# Antibody mutations at the OCT domain of GTPase Obg

The binder, an antibody Fv, covers a helical stretch and the neighbouring strands and loop of the OCT domain of GTPase Obg from Fervidobacterium nodosum. This surface combines hydrophobic side chains with lysines and several acidic residues.

Target sequence: LVLPDRVDIKILKNDKGEFIVESEYIKSYLEKYKMEAKFMLEDVLDILQKNGLDEKLKKAGAKDGDTVWVEGVDFIFKE

Starting design: VH: QVQLVQSGAEVKKPGASVKVSCKASGYTSTNSIINWVRQAPRQGLEWMGMIDYDTGDARYAQKFKDRVTMTRDTSTSTVYMELSSLRSEDTAVYYCARDSLFSYWGPTDYWGQGTLVTVSS VL: DIVMTQTPLSLSVTPGQPASISCRSSESLSGKHGFNYLYWYLHKPGQPPQLLIYLASKRASGVPDRFSGSGSGTDFTLKISRVEAEDVGVYYCMQDLEDPDTFGGGTKVEIK

The predicted pose of the binder on its target:
Amino acid sequence: LVLPDRVDIKILKNDKGEFIVESEYIKSYLEKYKMEAKFMLEDVLDILQKNGLDEKLKKAGAKDGDTVWVEGVDFIFKE
Amino acid sequence: QVQLVQSGAEVKKPGASVKVSCKASGYTSTNSIINWVRQAPRQGLEWMGMIDYDTGDARYAQKFKDRVTMTRDTSTSTVYMELSSLRSEDTAVYYCARDSLFSYWGPTDYWGQGTLVTVSS
Amino acid sequence: DIVMTQTPLSLSVTPGQPASISCRSSESLSGKHGFNYLYWYLHKPGQPPQLLIYLASKRASGVPDRFSGSGSGTDFTLKISRVEAEDVGVYYCMQDLEDPDTFGGGTKVEIK
């Protein structure tokens, strides 16, 4: 399965100052292909990065070491 | 609250089939996958396959693909695993399990109580 | 299939003492973004398996902080900082990088 080349990205912050990455296109895609979604975390991150995820996080105030959530999974932001 | 309730223990003869049920609540569009895992006596856990409760699509481990069928009944919120051509080595506790409600990439976290299937002559 | 090898086969631990369980995979479980698709379960007799750790180091909901996971690539460790009586059971690692999911052979932990 192939994710699209262009996706929407919205950055929110929670009460703890953690960053929440949302994409309606990615969410809809994962819901449609749930059995495959399990193995698509790397692909989702690749597409988000291709669509400027790091720049959008920096613009929203993210710094090295901050927590970022993508569809319920957290990782540490690195510049 | 997520609960997975399985059917009771069964005793079968070689060559028969068994159909184990798993009733669940709290299905959502993002959490509708049910896995089936078994454990034979003195053995580790073994993944058998999964079914999407919403669509009825199933995917089976290669070892079981010729003998296993997974189905669902949306009117009763129940999935089924049927294993045919039973052998003595199919004696095991069979579990249904579903992923965390938080994430596609969260692990299987909610398990049924297990169903003992004994295959003996 | 990815083969998962656990050591030791069993541990006998004095209450309050630490325990350490190793898991090795036949292939790297690391993704390019730094996630490791390695999971730890505790299976107590008469109960279903209980998730402890997901993605190598993330503690599942409700799991005490005395449990921690570490490692990357092919080598992973589960540590229990202070073993309690309720921690008795068989611990399994599992990979979820590719189908089929495969489990280690288990490590039995008991209190001496």
């Amino acid at each position: 399965l192939v994710l699209p080349d262009r996706v929407d990205i919205k950055i929110l912050k929670n009460d703890k100052g953690e960053f929440i990455v949302e994409s309606e296109y990615i969410k809809s895609y994962l819901e449609k292909y749930k059995m495959e979604a399990k193995f698509m975390l790397e692909d989702v991150l690749d597409i988000l990065q291709k669509n400027g995820l790091d720049e959008k996080l920096k613009k929203a105030g993210a710094k090295d070491g901050d927590t970022v959530w993508v569809e319920g999974v957290d990782f540490i932001f690195k510049e | 609250q997520v609960q997975l309730v399985q059917s009771g223990a069964e005793v079968k003869k070689p060559g028969a089939s068994v159909k184990v049920s798993c009733k669940a609540s709290g299905y959502t569009s993002t959490n509708s996958i049910i896995n089936w895992v078994r454990q034979a006596p003195r053995q580790g856990l073994e993944w058998m396959g999964m079914i999407d409760y919403d669509t009825g699509d199933a995917r089976y481990a290669q070892k079981f693909k010729d003998r296993v069928t997974m189905t669902r009944d949306t009117s009763t919120s129940t999935v089924y695993m049927e294993l045919s051509s039973l052998r003595s080595e199919d004696t095991a506790v069979y579990y249904c399990a579903r992923d965390s409600l938080f994430s596609y990439w969260g692990p299987t976290d909610y398990w049924g109580q297990g169903t003992l299937v004994t295959v003996s002559s | 299939d990815i083969v998962m090898t656990q050591t030791p086969l069993s541990l006998s631990v004095t209450p309050g003492q630490p325990a350490s369980i190793s898991c090795r995979s036949s292939e790297s479980l690391s993704g390019k973004h730094g996630f490791n698709y390695l999971y730890w379960y505790l299976h107590k007799p008469g109960q279903p398996p209980q998730l402890l750790i997901y993605l190598a180091s993330k503690r599942a909901s409700g799991v005490p902080d005395r449990f921690s996971g570490s490692g990357s690539g092919t080598d992973f460790t589960l540590k229990i900082s202070r073993v309690e009586a309720e921690d008795v059971g068989v611990y399994y690692c599992m990979q979820d990088l590719e189908d089929p999911d495969t489990f280690g052979g288990g490590t039995k932990v008991e209190i001496k």

The prefixes H: and L: mark the binder's heavy and light chains, target residues have no prefix, and numbering is sequential along each chain. All structures and mutation effects described here are inferred from computational predictions, not measured.

In the starting design, H:W105 of CDR-H3 lies against L30, L41, V44 and V73. CDR-H2 forms salt bridges with K34, CDR-L3 does the same with K38, and CDR-L1 covers E42, L45 and D46.

## 1. Position L:33

The mutation H to Y at position L:33, placed in the starting design, seems inconsequential for predicted binding. In CDR-L1, the histidine rests on E42, L45 and D46 and hydrogen-bonds to D46. Tyrosine, another polar aromatic residue, keeps these contacts and adds a hydrogen bond to the D46 backbone. Packing lost elsewhere, including that of L:F35 against F75, may offset the gain. The starting design remains the best design so far.

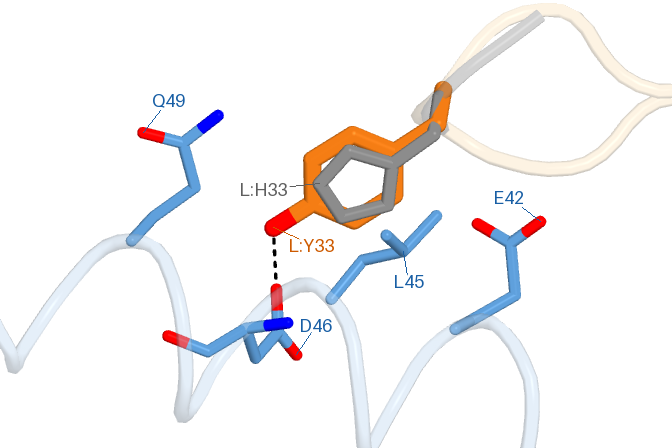
H to Y at position L:33 is shown with E42, L45, D46 and Q49, with the old side chain gray, the new one orange and target residues blue. In every panel, a dashed line is a polar contact in that particular model; the description keeps to bonds found in a majority of the models.

## 2. Position L:32

What K to R at position L:32 produces is essentially unaltered binding in the prediction. The CDR-L1 lysine already forms a salt bridge with D46. Arginine's broader charged group reaches both D43 and D46, but nearby L:F35 loses contact with L45 and F75. Either positive residue appears to suit this acidic patch, and the lysine stays.

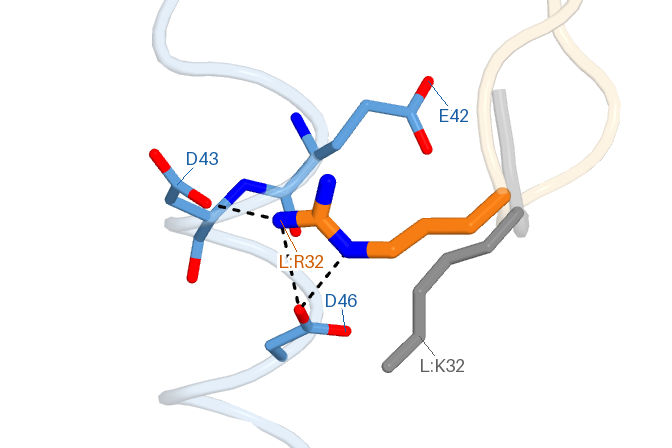
K to R at position L:32 is shown with target residues E42, D43 and D46.

## 3. Position H:33

For I to V at position H:33, the predicted call is better. The CDR-H1 isoleucine contacts M35, whereas valine contacts both K34 and M35. H:D52 also gains packing against K34, and L:L55 against V73. The smaller branched side chain may let the surrounding loops settle closer to the target. This mutant becomes the best design so far.

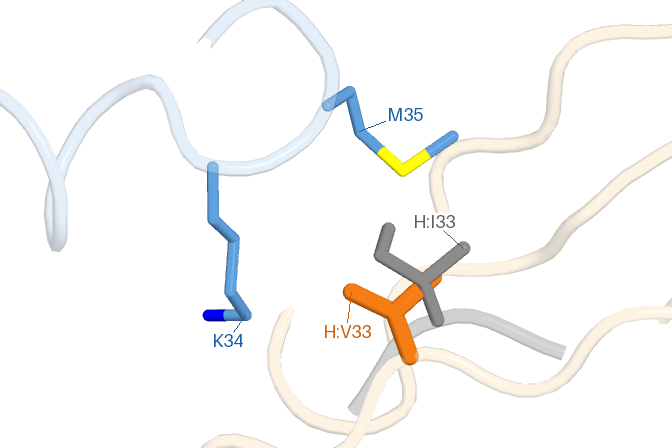
I to V at position H:33 is shown with target residues K34 and M35.

## 4. Position L:98

It seems that E to V at position L:98, when placed in the best design so far, is unfavorable to predicted binding. Both residues only graze F39 from CDR-L3, so direct contacts do not explain the result. The effect may be indirect, since H:S103 loses its hydrogen bond to the E71 backbone. The glutamate is retained.

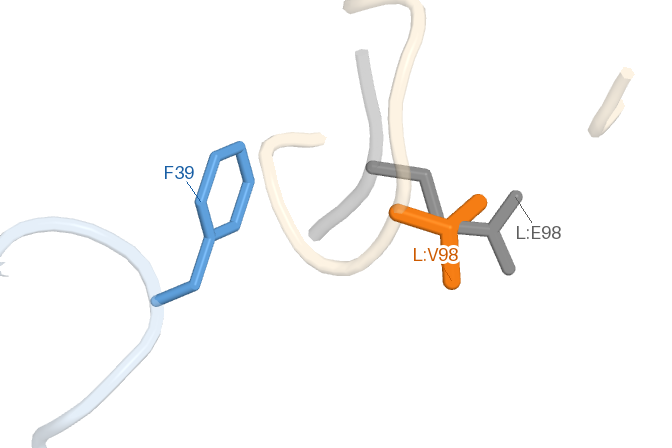
E to V at position L:98 is shown with target residue F39.

## 5. Positions L:33, L:99 and L:101

Together, H to K at position L:33, D to Y at position L:99 and D to P at position L:101 produce weaker predicted binding. L:K33 forms a salt bridge with D46 and a hydrogen bond with Q49. In CDR-L3, however, two salt bridges to K38 disappear. L:Y99 keeps the contact with F39 and bonds to the M35 backbone, while L:P101 makes no stable contact. Losing charge pairs without replacement at K38 may be costly, although the three effects cannot be separated. None of the mutations is kept.

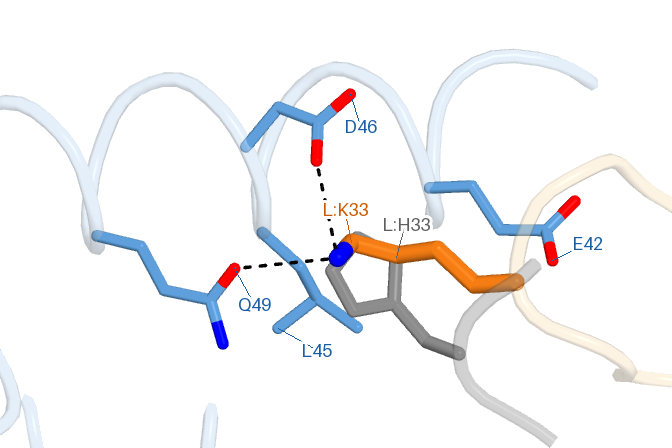
H to K at position L:33 is shown with target residues E42, L45, D46 and Q49.

## 6. Positions H:102, H:105, L:31 and L:33

For F to Y at position H:102, W to F at position H:105, G to D at position L:31 and H to Y at position L:33, the predicted call is far worse. Beforehand, H:W105 and L:H33 make extensive contacts, while H:F102 and L:G31 lie at the fringe of the interface. The mutant cannot be placed reliably on the target, so its contacts offer no explanation and no single mutation can be blamed. It is set aside.

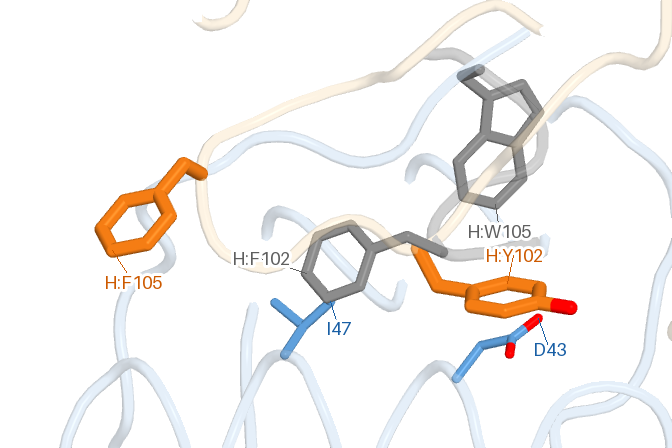
W to F at position H:105 and F to Y at position H:102 are shown with target residues D43 and I47, with the old binder overlaid on the new pose.

## 7. Positions H:106, L:96 and L:99

The combination of G to I at position H:106, D to A at position L:96 and D to F at position L:99 seems favorable to predicted binding. H:I106 brushes G72, L:A96 makes only marginal contact, and L:F99 sets an aromatic ring against F39. K38 again loses two light-chain salt bridges, but now gains one with H:D99 and a hydrogen bond with H:N35. These new partners may satisfy the lysine while CDR-L3 becomes a better hydrophobic match for F39. All three mutations are carried forward.

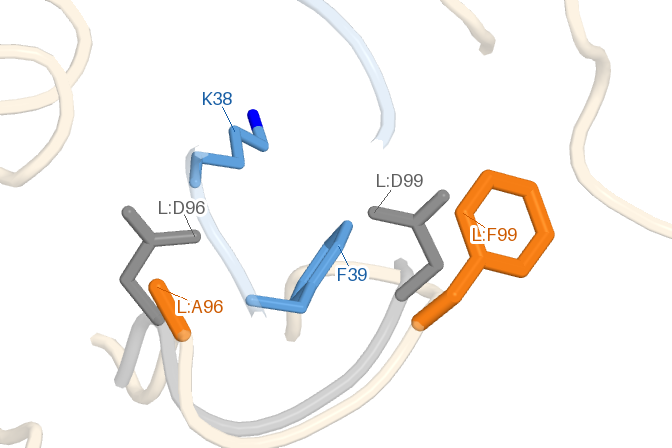
D to F at position L:99 and D to A at position L:96 are shown with target residues K38 and F39.

## 8. Positions H:51, H:58 and H:105

What I to V at position H:51, A to V at position H:58 and W to L at position H:105 produce is weaker modelled binding. The two CDR-H2 positions scarcely reach M35, before or after. H:L105 still contacts L30, L41, E71 and V73, but lacks tryptophan's packing against K38 and its hydrogen bond to the A37 backbone. Loss of the large ring is a plausible cause, though it is not tested alone. The mutant is discarded.

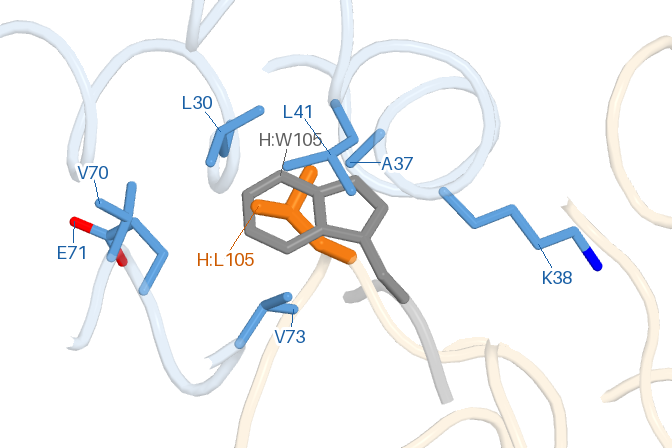
W to L at position H:105 is shown with target residues L30, A37, K38, L41, V70, E71 and V73.

## 9. Position L:97

For L to W at position L:97, the predicted call is slightly better. The CDR-L3 leucine only skims F39, whereas the larger tryptophan rests against E42. This added contact surface probably accounts for the small gain, and the mutation joins the best design so far.

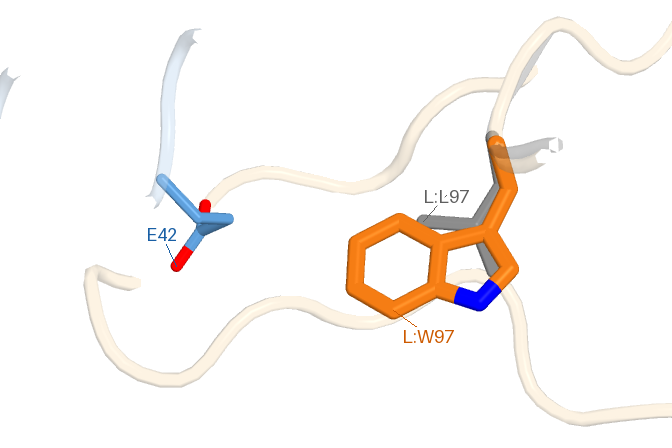
L to W at position L:97 is shown with target residue E42.

## 10. Positions H:104, H:105 and L:33

It seems that Y to P at position H:104, W to F at position H:105 and H to Y at position L:33 are jointly favorable to predicted binding. H:P104 exchanges tyrosine's contacts with L30, E31, K34 and A37 for packing against E71 and a backbone hydrogen bond with K38. H:F105 loses the bond to A37 but packs against it, along with L30, L41, V44, E71 and V73. L:Y33 lies along L45, D46 and Q49.

Proline may shape CDR-H3 so that phenylalanine fits the hydrophobic patch. Mutant 6 also contains H:F105 and L:Y33, so their presence alone does not decide the outcome. All three mutations are kept.

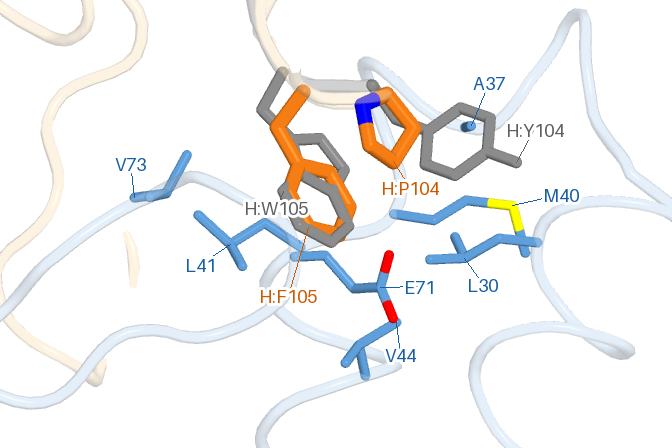
W to F at position H:105 and Y to P at position H:104 are shown with target residues L30, A37, M40, L41, V44, E71 and V73.

## 11. Positions H:31, H:33 and L:31

Together, N to D at position H:31, V to L at position H:33 and G to D at position L:31 leave predicted binding about the same. Leucine contacts K34 and M35, as valine does. Each new aspartate replaces a peripheral residue and approaches a like charge, H:D31 near E31 and L:D31 against E42. Added packing may balance this repulsion and the lost salt bridge between H:D54 and K34. The best design so far is unchanged.

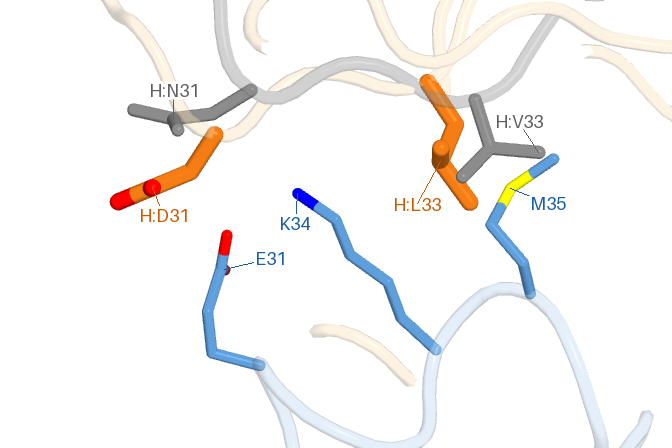
V to L at position H:33 and N to D at position H:31 are shown with target residues E31, K34 and M35.

## 12. Position L:58

For K to N at position L:58, the predicted call is worse. The CDR-L2 lysine forms a salt bridge with D74 and hydrogen-bonds to its backbone. Asparagine, shorter and neutral, hardly reaches this strand residue. Losing both interactions probably outweighs the contacts gained by H:N31 and H:D99. The lysine is retained.

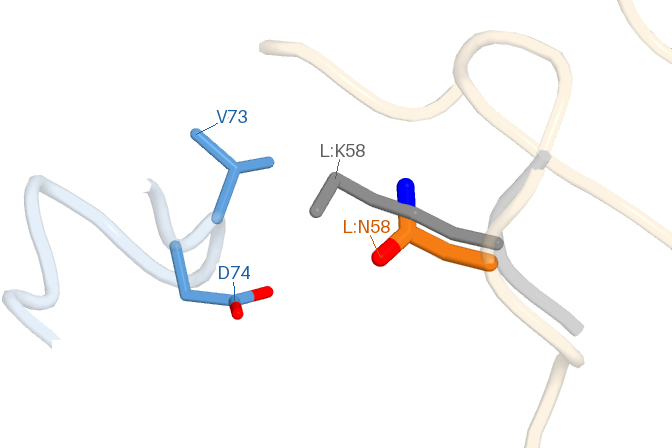
K to N at position L:58 is shown with target residues V73 and D74.

## 13. Positions H:101, L:31, L:97 and L:101

In combination, L to I at position H:101, G to D at position L:31, W to R at position L:97 and D to L at position L:101 seem slightly favorable to predicted binding. Neither residue at H:101 makes a lasting target contact. L:R97 replaces packing against E42 with a salt bridge, perhaps compensating for the nearby negative charge of L:D31. L:L101 gives up a salt bridge to K38 but packs against K38 and F39, while H:D99 pairs with that lysine again. The individual contributions are unresolved, and all four mutations are carried forward.

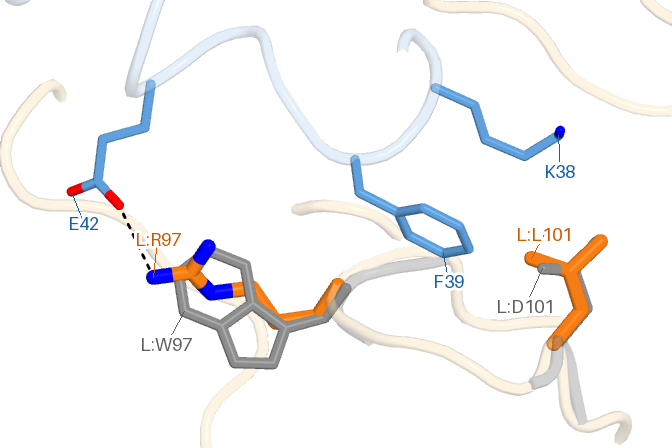
D to L at position L:101 and W to R at position L:97 are shown with target residues K38, F39 and E42.

## 14. Positions H:31, H:103 and H:105

What N to D at position H:31, S to T at position H:103 and F to W at position H:105 produce is weaker computed binding. H:D31 sits near the like charge of E31 and gains a salt bridge with K34, while H:D54 loses its own. H:T103 keeps the bond to the E71 backbone but loses packing against G72. H:W105 also bonds to that backbone but no longer packs against A37, and H:P104 loses its bond to K38. The bulkier pair may fit the proline-containing loop less well, although no mutation is isolated. None is kept.

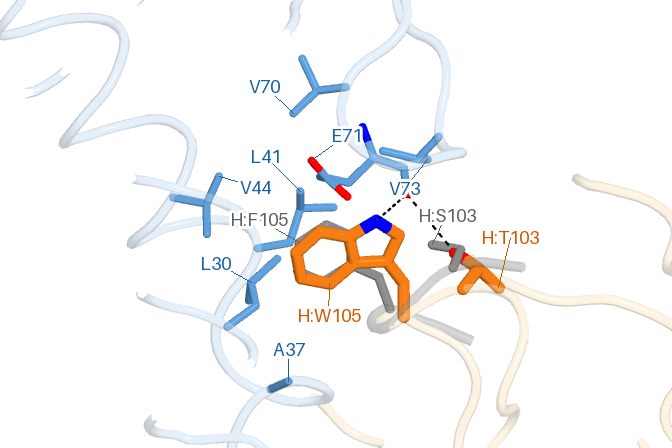
F to W at position H:105 and S to T at position H:103 are shown with target residues L30, A37, L41, V44, V70, E71 and V73.

## The resulting design and what the predictions favor

Mutant 13 is the best design overall. Its interface is modelled with confidence, and its predicted binding is far better than that of the starting design.

Final design: VH: QVQLVQSGAEVKKPGASVKVSCKASGYTSTNSVINWVRQAPRQGLEWMGMIDYDTGDARYAQKFKDRVTMTRDTSTSTVYMELSSLRSEDTAVYYCARDSIFSPFIPTDYWGQGTLVTVSS VL: DIVMTQTPLSLSVTPGQPASISCRSSESLSDKYGFNYLYWYLHKPGQPPQLLIYLASKRASGVPDRFSGSGSGTDFTLKISRVEAEDVGVYYCMQAREFPLTFGGGTKVEIK

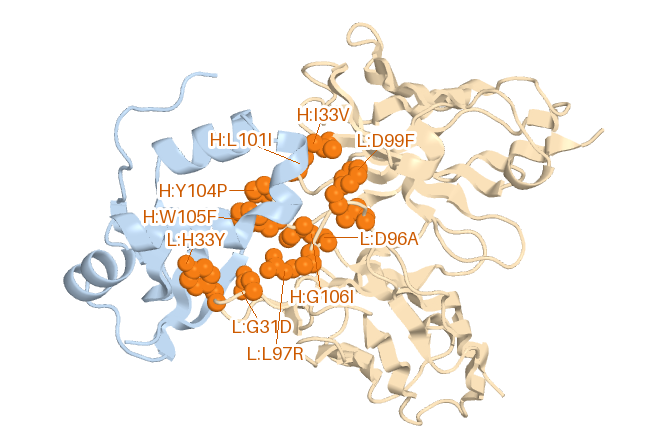
The whole final complex is shown with the target pale blue, the binder pale orange and side chains that differ from the start as orange spheres.

The predictions favor an aromatic residue at H:105 against L30, L41, V44 and V73, with phenylalanine beside H:P104 in the best combination. Valine is preferred to isoleucine at H:33, next to K34 and M35. Hydrophobic residues at L:99 and L:101 appear to suit F39, although that evidence comes from combined mutations.

Around these contacts, the favored design pairs charges: H:D52 and H:D54 with K34, H:R59 with E36, H:D99 with K38, L:R97 with E42, L:K32 with D46 and L:K58 with D74. Position L:32 also accepts arginine, and L:33 accepts histidine or tyrosine as a hydrogen-bonding partner for D46.

The clearest changes to avoid, each predicted to weaken binding on its own, are asparagine at L:58 and valine at L:98. More tentatively, the predictions disfavor leucine at H:105, added bulk on both sides of H:P104, and removal of acidic partners from K38 without new contacts to replace them.